# Side-chain recognition between a minibinder and a nuclear transport factor 2 family protein

The target was a nuclear transport factor 2 family protein from Hymenobacter.

Target sequence: MLPLPSPIAAYMQAVQANDTTAALHCFAPRAHVHDDGQHYSGRDEIGAWLTRTQQATPFTQEVTHAEPGTDETVVTLRVTGDFPGSPLCLRAHFRLDGGLIHDLRIHG

Starting binder sequence: NEDEEELLEEIFSSPRFRRPMRFLKIYFRQQYGDAFDEDDDEETFRARIRRLVRDEGVSAEAIRRLLRP

Modelled complex:
Amino acid sequence: MLPLPSPIAAYMQAVQANDTTAALHCFAPRAHVHDDGQHYSGRDEIGAWLTRTQQATPFTQEVTHAEPGTDETVVTLRVTGDFPGSPLCLRAHFRLDGGLIHDLRIHG
Amino acid sequence: NEDEEELLEEIFSSPRFRRPMRFLKIYFRQQYGDAFDEDDDEETFRARIRRLVRDEGVSAEAIRRLLRP
């Protein structure tokens, strides 16, 4: 298990458990997510994004690397599922404020 | 040509293309480079695939084979 800051570790555990409520509460109230060319602001939009992602094409994800930094933590994810090109490597950039995730940007 | 375009429309309508499209955009960038952008909308992504077939010598059948497991 790679060492991750508490809100990131909690987020990853919640996502792996398909616990959308727990995952959502790792975000600050006015947090922002950028994923798949879309932007989500605030807990209502992020909650819908989490639910939609849980219900979409099934995949699993594994943290393979974490690069801590002063401004952001970059987590590398191996994503496996029934899709062409699986497994894929994604990167998630977390910015934290007040012990919560304030910004999350996901890209390949 | 019309045969290639017709095959691409079949490909674009298929579940193997539509369902995992989020991941396909990343995969095509890995295979074909910076001509593909994972932030593109679906219409733009399809247009870039059409350009591969029209201008880069990739057949529509090669695209279909790429989408197989």

All structures and binding outcomes here were predicted from modeled complexes, not measured.

## 1. Q30E/D39W

The Q30E/D39W variant, set against the starting design, was predicted to be a weaker binder. In a binder loop, D39 had hydrogen-bonded to the backbone of target G37; tryptophan traded that bond for packing against target H34, D36, G37 and H107. In helix 2, E30 lost the glutamine's glancing contact with target L88, and binder R16, P20 and L67 all disengaged from target P84. The starting sequence remained the working design.

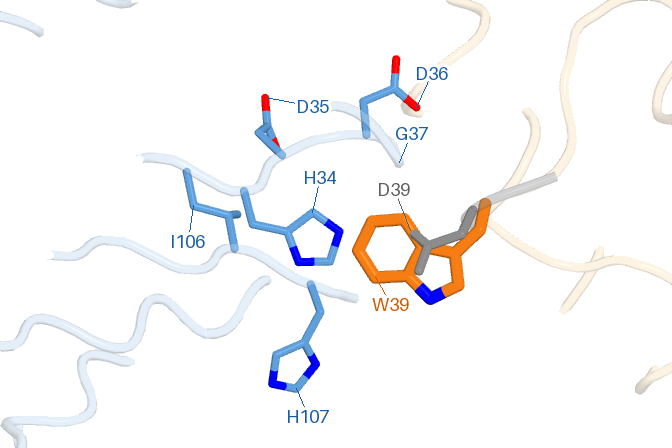
D39W beside target H34, D36, G37 and H107, with the old side chain gray, the new one orange and target residues blue. Throughout, dashed lines are the polar contacts of just the one model drawn; the text goes by what most predictions agree on, which may be fewer bonds.

## 2. I26V/Y27S

There was reason to expect that I26V/Y27S made binding much weaker. On helix 2, I26 had rested against target L88 and G108, and Y27 against target P84 and G85. The variant could not be placed reliably and was dropped. Both substitutions shortened side chains, plausibly removing needed nonpolar surface.

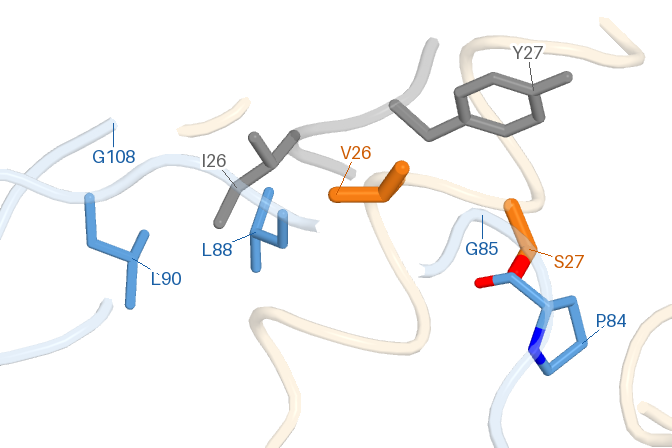
I26V/Y27S near target P84, G85, L88, L90 and G108.

## 3. D3S/R22K

The predicted effect of D3S/R22K was to improve binding. On helix 2, lysine preserved the arginine's salt bridge to target D35 and its contact with D36, and also packed against D35. Binder position 3, in helix 1, had no lasting target contact either way, while P20 lost touch with target P84. A snugger fit of lysine may have helped, though the substitutions were not separated. Both entered the working design.

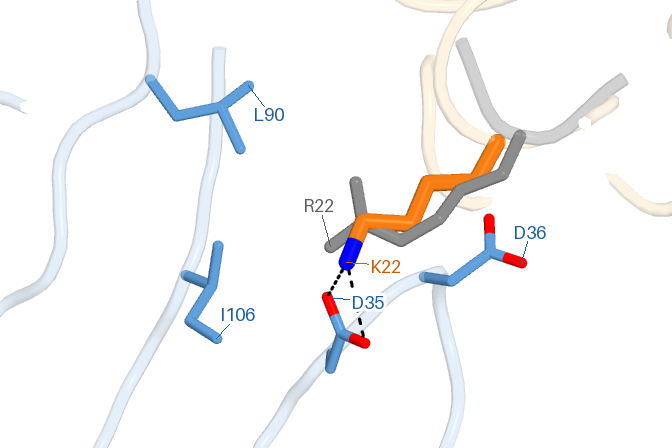
R22K beside target D35 and D36.

## 4. R19K/E38A

With R19K/E38A swapped in, the binder ended up weaker in the prediction. Loop residue E38 had lain against target H107 and hydrogen-bonded to the G108 backbone; alanine, with no polar side chain, merely grazed target D36. In helix 2, K19 scarcely reached target T57, where arginine had packed. Either loss could have mattered, and neither substitution was kept.

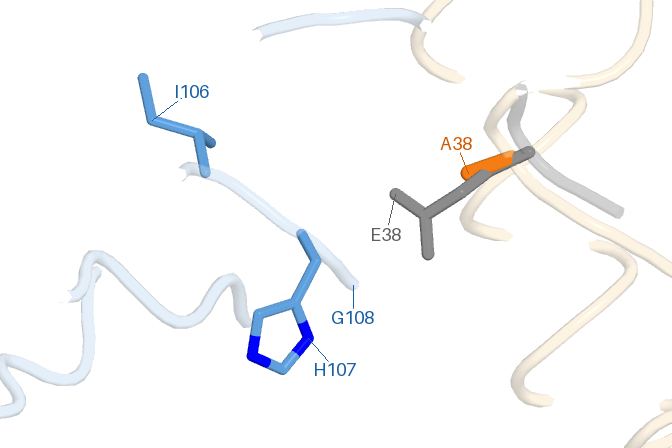
E38A near target I106, H107 and G108.

## 5. R19K/L67F

For R19K/L67F, binding was expected to be weaker than the working design's. Lysine again made only marginal contact with target T57. In helix 4, F67 met target P84 as leucine had, but binder Y27 lost its contact with that proline, perhaps through crowding by the new ring. The pair was set aside.

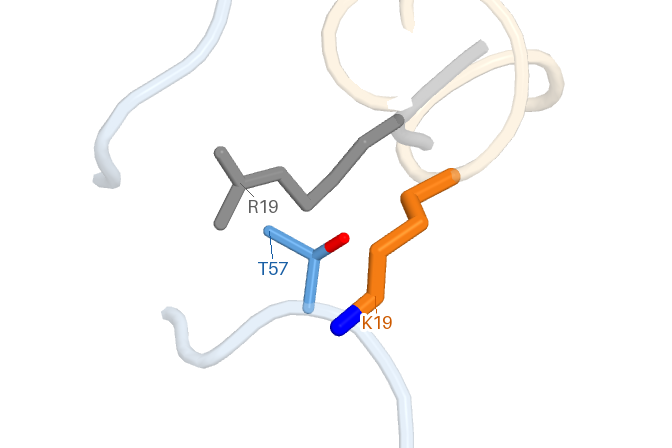
R19K beside target T57.

## 6. F23Y/I26P

Set against the working design, F23Y/I26P was modeled as a much weaker binder. On helix 2, F23 had occupied a hydrophobic patch formed by target F59, V79, F83 and L88. Tyrosine lost the L88 contact, and P26 kept target L88 but lost G108. The binder shifted, bringing R19 to target D82 and F83 and breaking the salt bridge from R16 to D82. A hydroxyl in nonpolar surroundings and a proline within a helix were both plausible causes; neither was retained.

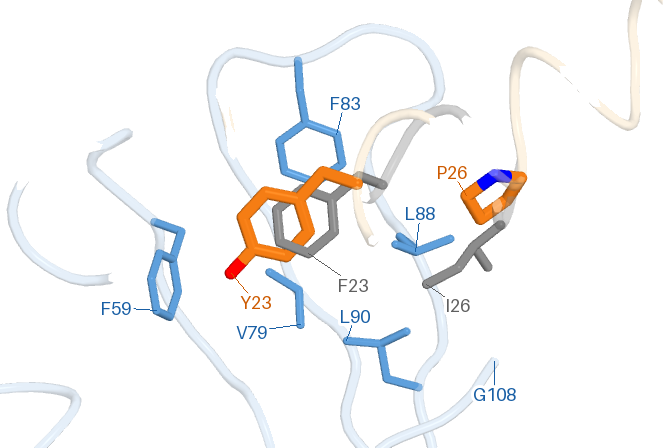
F23Y/I26P among target F59, V79, F83, L88 and G108.

## 7. R16F/R19I/F23I/E38L

There were grounds to expect far weaker binding from R16F/R19I/F23I/E38L. No dependable complex emerged, and the variant was discarded. The nonpolar replacements could not supply R16's salt bridge to target D82 or E38's hydrogen bond to target G108. The isoleucines also replaced larger residues facing target T57 and the hydrophobic patch, so no single cause could be assigned.

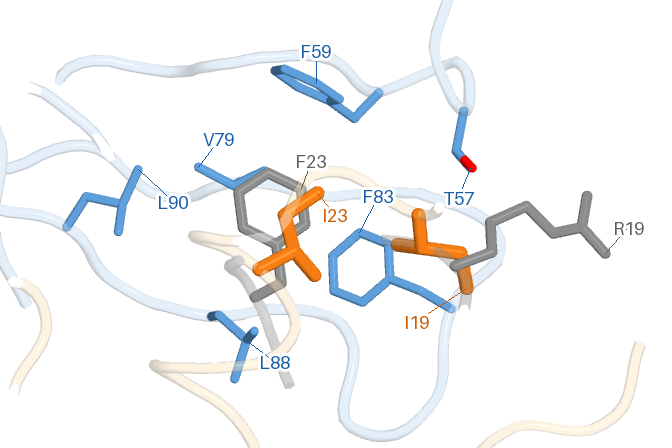
F23I and R19I near target T57, F59, V79, F83 and L88.

## 8. R19K/L67M

Relative to the working design, R19K/L67M did essentially nothing to predicted binding. K19 again only brushed target T57, while M67 maintained packing against target P84. This variant differed from that of trial 5 only at binder position 67, suggesting that flexible methionine suited the site better than a rigid phenyl ring. The working design was unchanged.

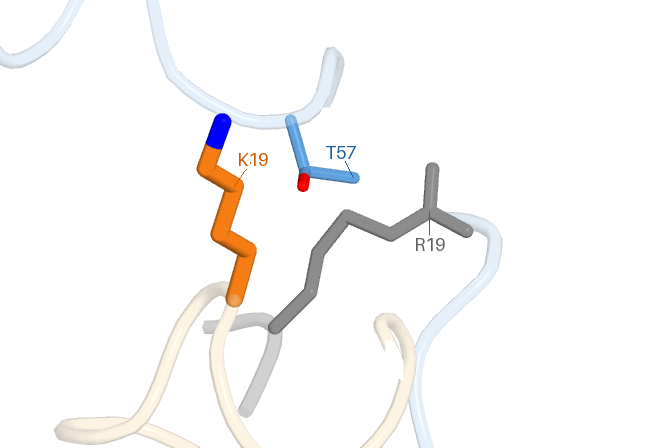
R19K next to target T57.

## 9. K22R/D39Y

Introducing K22R/D39Y left a binder predicted to be weaker. The restored arginine still paired with target D35, and binder P20 regained target P84. Y39 packed against target H34, D36 and G37, exchanging the hydrogen bond to the G37 backbone for one to that of I106. As in trial 1, a more widely packed aromatic residue accompanied a poorer result, although neither was tested alone. The pair was not adopted.

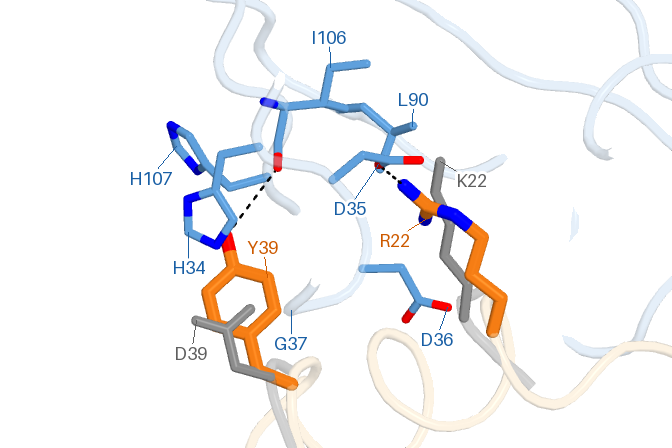
D39Y and K22R near target H34, D35, D36, G37 and I106.

## 10. K22L/K25R/E38P/D39E

For K22L/K25R/E38P/D39E, the expectation was much weaker binding. The variant had no trustworthy placement and was dropped. Binder K22 and K25 had formed salt bridges with target D35 and D36, and E38 and D39 had hydrogen-bonded to the target backbone. Leucine and proline removed two of these charged groups, while the other substitutions kept charge but altered reach, probably disrupting this polar network.

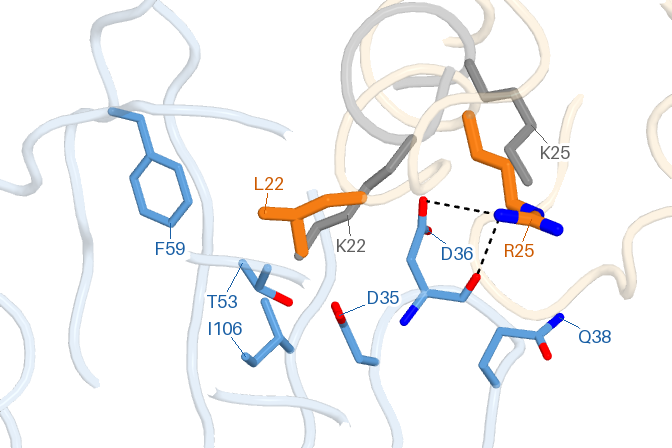
K22L and K25R near target D35, D36 and Q38.

## 11. R19Q/F23D

Compared with the working design, R19Q/F23D was computed to be a far weaker binder. Its position on the target was uncertain, and it was not kept. Aspartate at binder position 23 would face target F59, V79, F83 and L88, where burying a carboxylate should be costly. Shortening R19, which had leaned on target T57, may have contributed.

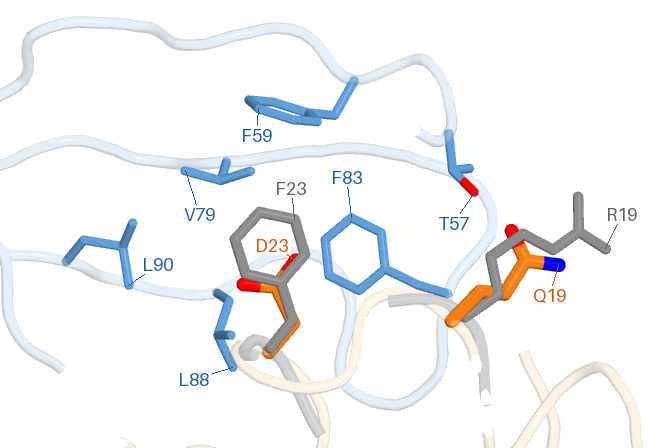
F23D/R19Q, overlaid on the earlier design's pose, near target T57, F59, V79, F83 and L88.

## 12. P15E/P20H/I49L/L67M

There was reason to expect that P15E/P20H/I49L/L67M strengthened binding. In helix 2, P20 had touched only target F83; histidine packed against T57, F83 and P84 and hydrogen-bonded to T57 and the D82 backbone. Binder M67 stayed on target P84, while positions 15 (helix 2) and 49 (helix 3) remained without steady contacts.

Elsewhere, binder R19 and Q30 gained hydrogen bonds to the backbones of target A56 and C89, respectively, though R16 and Y27 left target P84. The added polar contacts, or the removal of two prolines from a helix, could explain the gain. All four substitutions were carried forward.

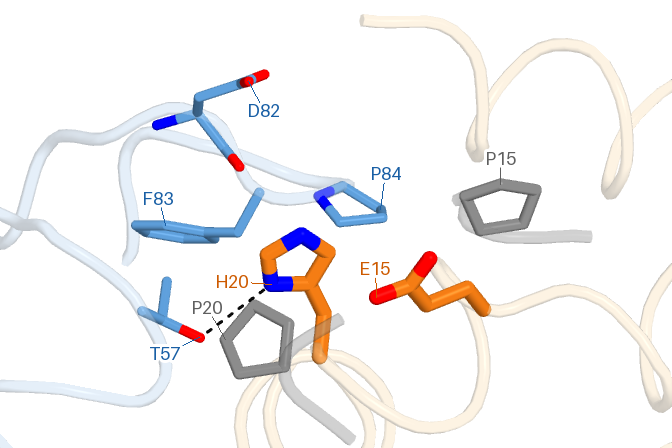
P20H and P15E with target T57, D82, F83 and P84.

## 13. K25Y/M67F

What K25Y/M67F did to modeled binding was reduce it sharply. No reliable arrangement was found, and the working design stood. Tyrosine could not replace the salt bridge from binder K25 to target D36. Phenylalanine at binder position 67, facing target P84, had already fared worse than methionine, so both changes may have hurt.

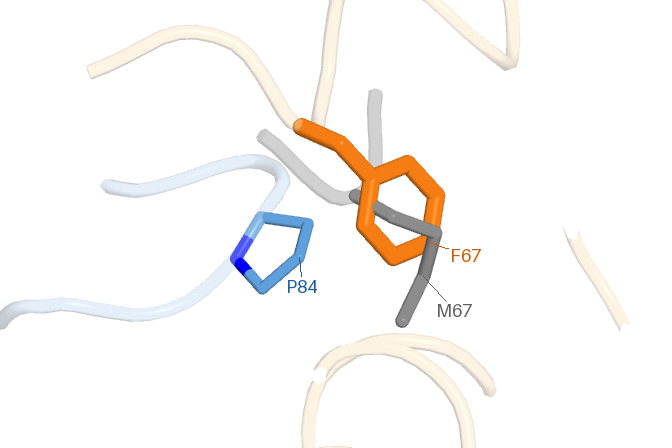
M67F beside target P84.

## 14. H20N/L66F

With H20N/L66F in place, the binder came out stronger in the prediction. N20 kept the hydrogen bond to target T57 and the packing with F83 and P84, but lost the bond to D82. In helix 4, F66 extended the leucine's contact with target P84 to G85, plausibly because a flat ring lies well over proline and glycine. Binder R16 regained target P84, while R19 released target A56. Both substitutions joined the working design, their separate effects unknown.

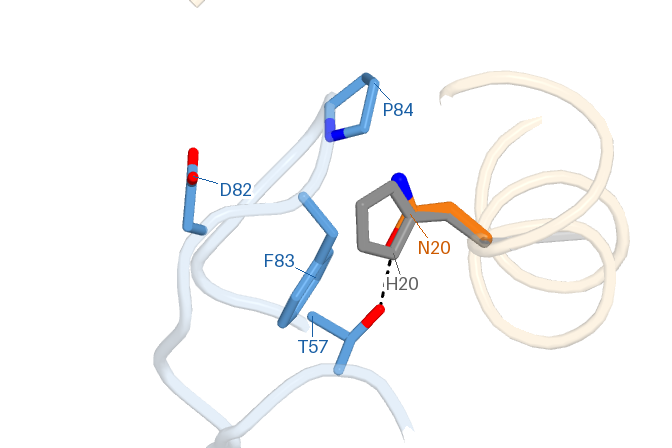
H20N near target T57, D82, F83 and P84.

## 15. R16G/Q30I

Binding by R16G/Q30I was expected to fall far below the working design's. Glycine abolished the salt bridge to target D82 and the packing against P84, and may have destabilized helix 2. I30 lost the glutamine's hydrogen bond to the target C89 backbone and only skimmed L88. Binder I26, Y27 and F66 also lost some packing, suggesting a wider loosening. The variant was rejected.

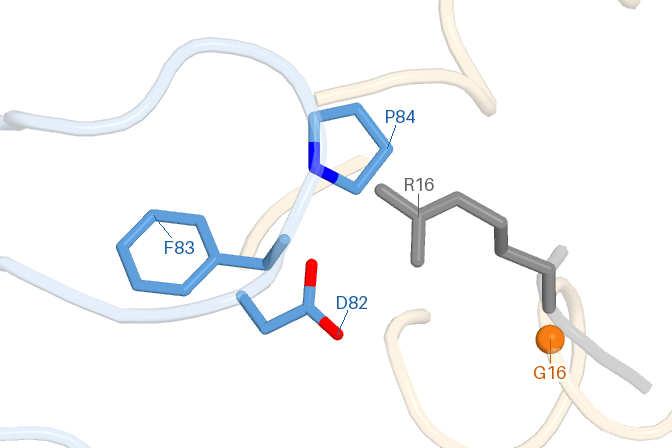
R16G beside target D82, F83 and P84.

## 16. K22E/Y27F

The K22E/Y27F variant, set against the working design, was predicted to bind much more weakly. It gave no credible complex and was not retained. E22 put a negative charge where lysine had met target D35 and D36, making repulsion a likely cause. Removing the hydroxyl from Y27, which had lain against target G85 and L88, could also have mattered.

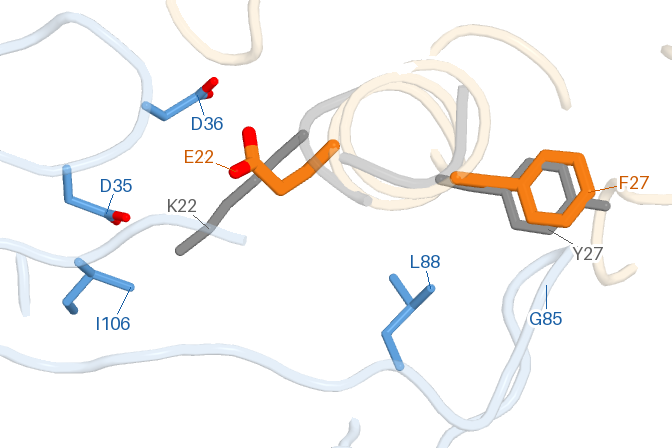
Y27F/K22E, overlaid on the earlier design's pose, near target D35, D36, G85 and L88.

## What the target favored

The best design came from trial 14 and was predicted to bind far better than the start. It carried D3S/P15E/P20N/R22K/I49L/L66F/L67M, and its interface was modeled with confidence.

Final binder sequence: NESEEELLEEIFSSERFRRNMKFLKIYFRQQYGDAFDEDDDEETFRARLRRLVRDEGVSAEAIRRFMRP

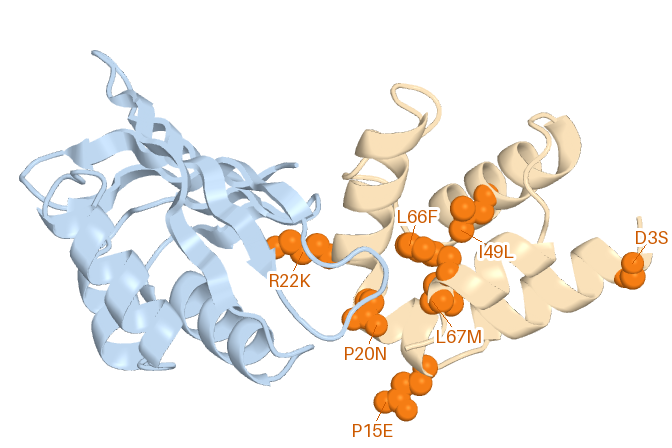
The final complex, with the target pale blue, the binder pale orange and side chains that differ from the start as orange spheres.

The predictions favored an interface carried by binder helix 2, although every trial combined substitutions and individual preferences were largely inferred. Its center called for bulky hydrophobic or aromatic side chains: F23 against target F59, V79, F83 and L88, I26 and Y27 around target L88, and L24 on target P84. Positive charges at binder positions 16, 22 and 25 matched target D82, D35 and D36, respectively.

Hydrogen-bonding side chains were favored at the margins, with binder R19 and N20 engaging target T57, and Q30, E38 and D39 engaging the target backbone. From helix 4, F66 and M67 supplied nonpolar cover for target P84. The predictions disfavored variants that removed or reversed the paired charges, made position 23 polar, shrank residues 26 and 27, placed proline at 26, or put aromatic rings at 39 or 67.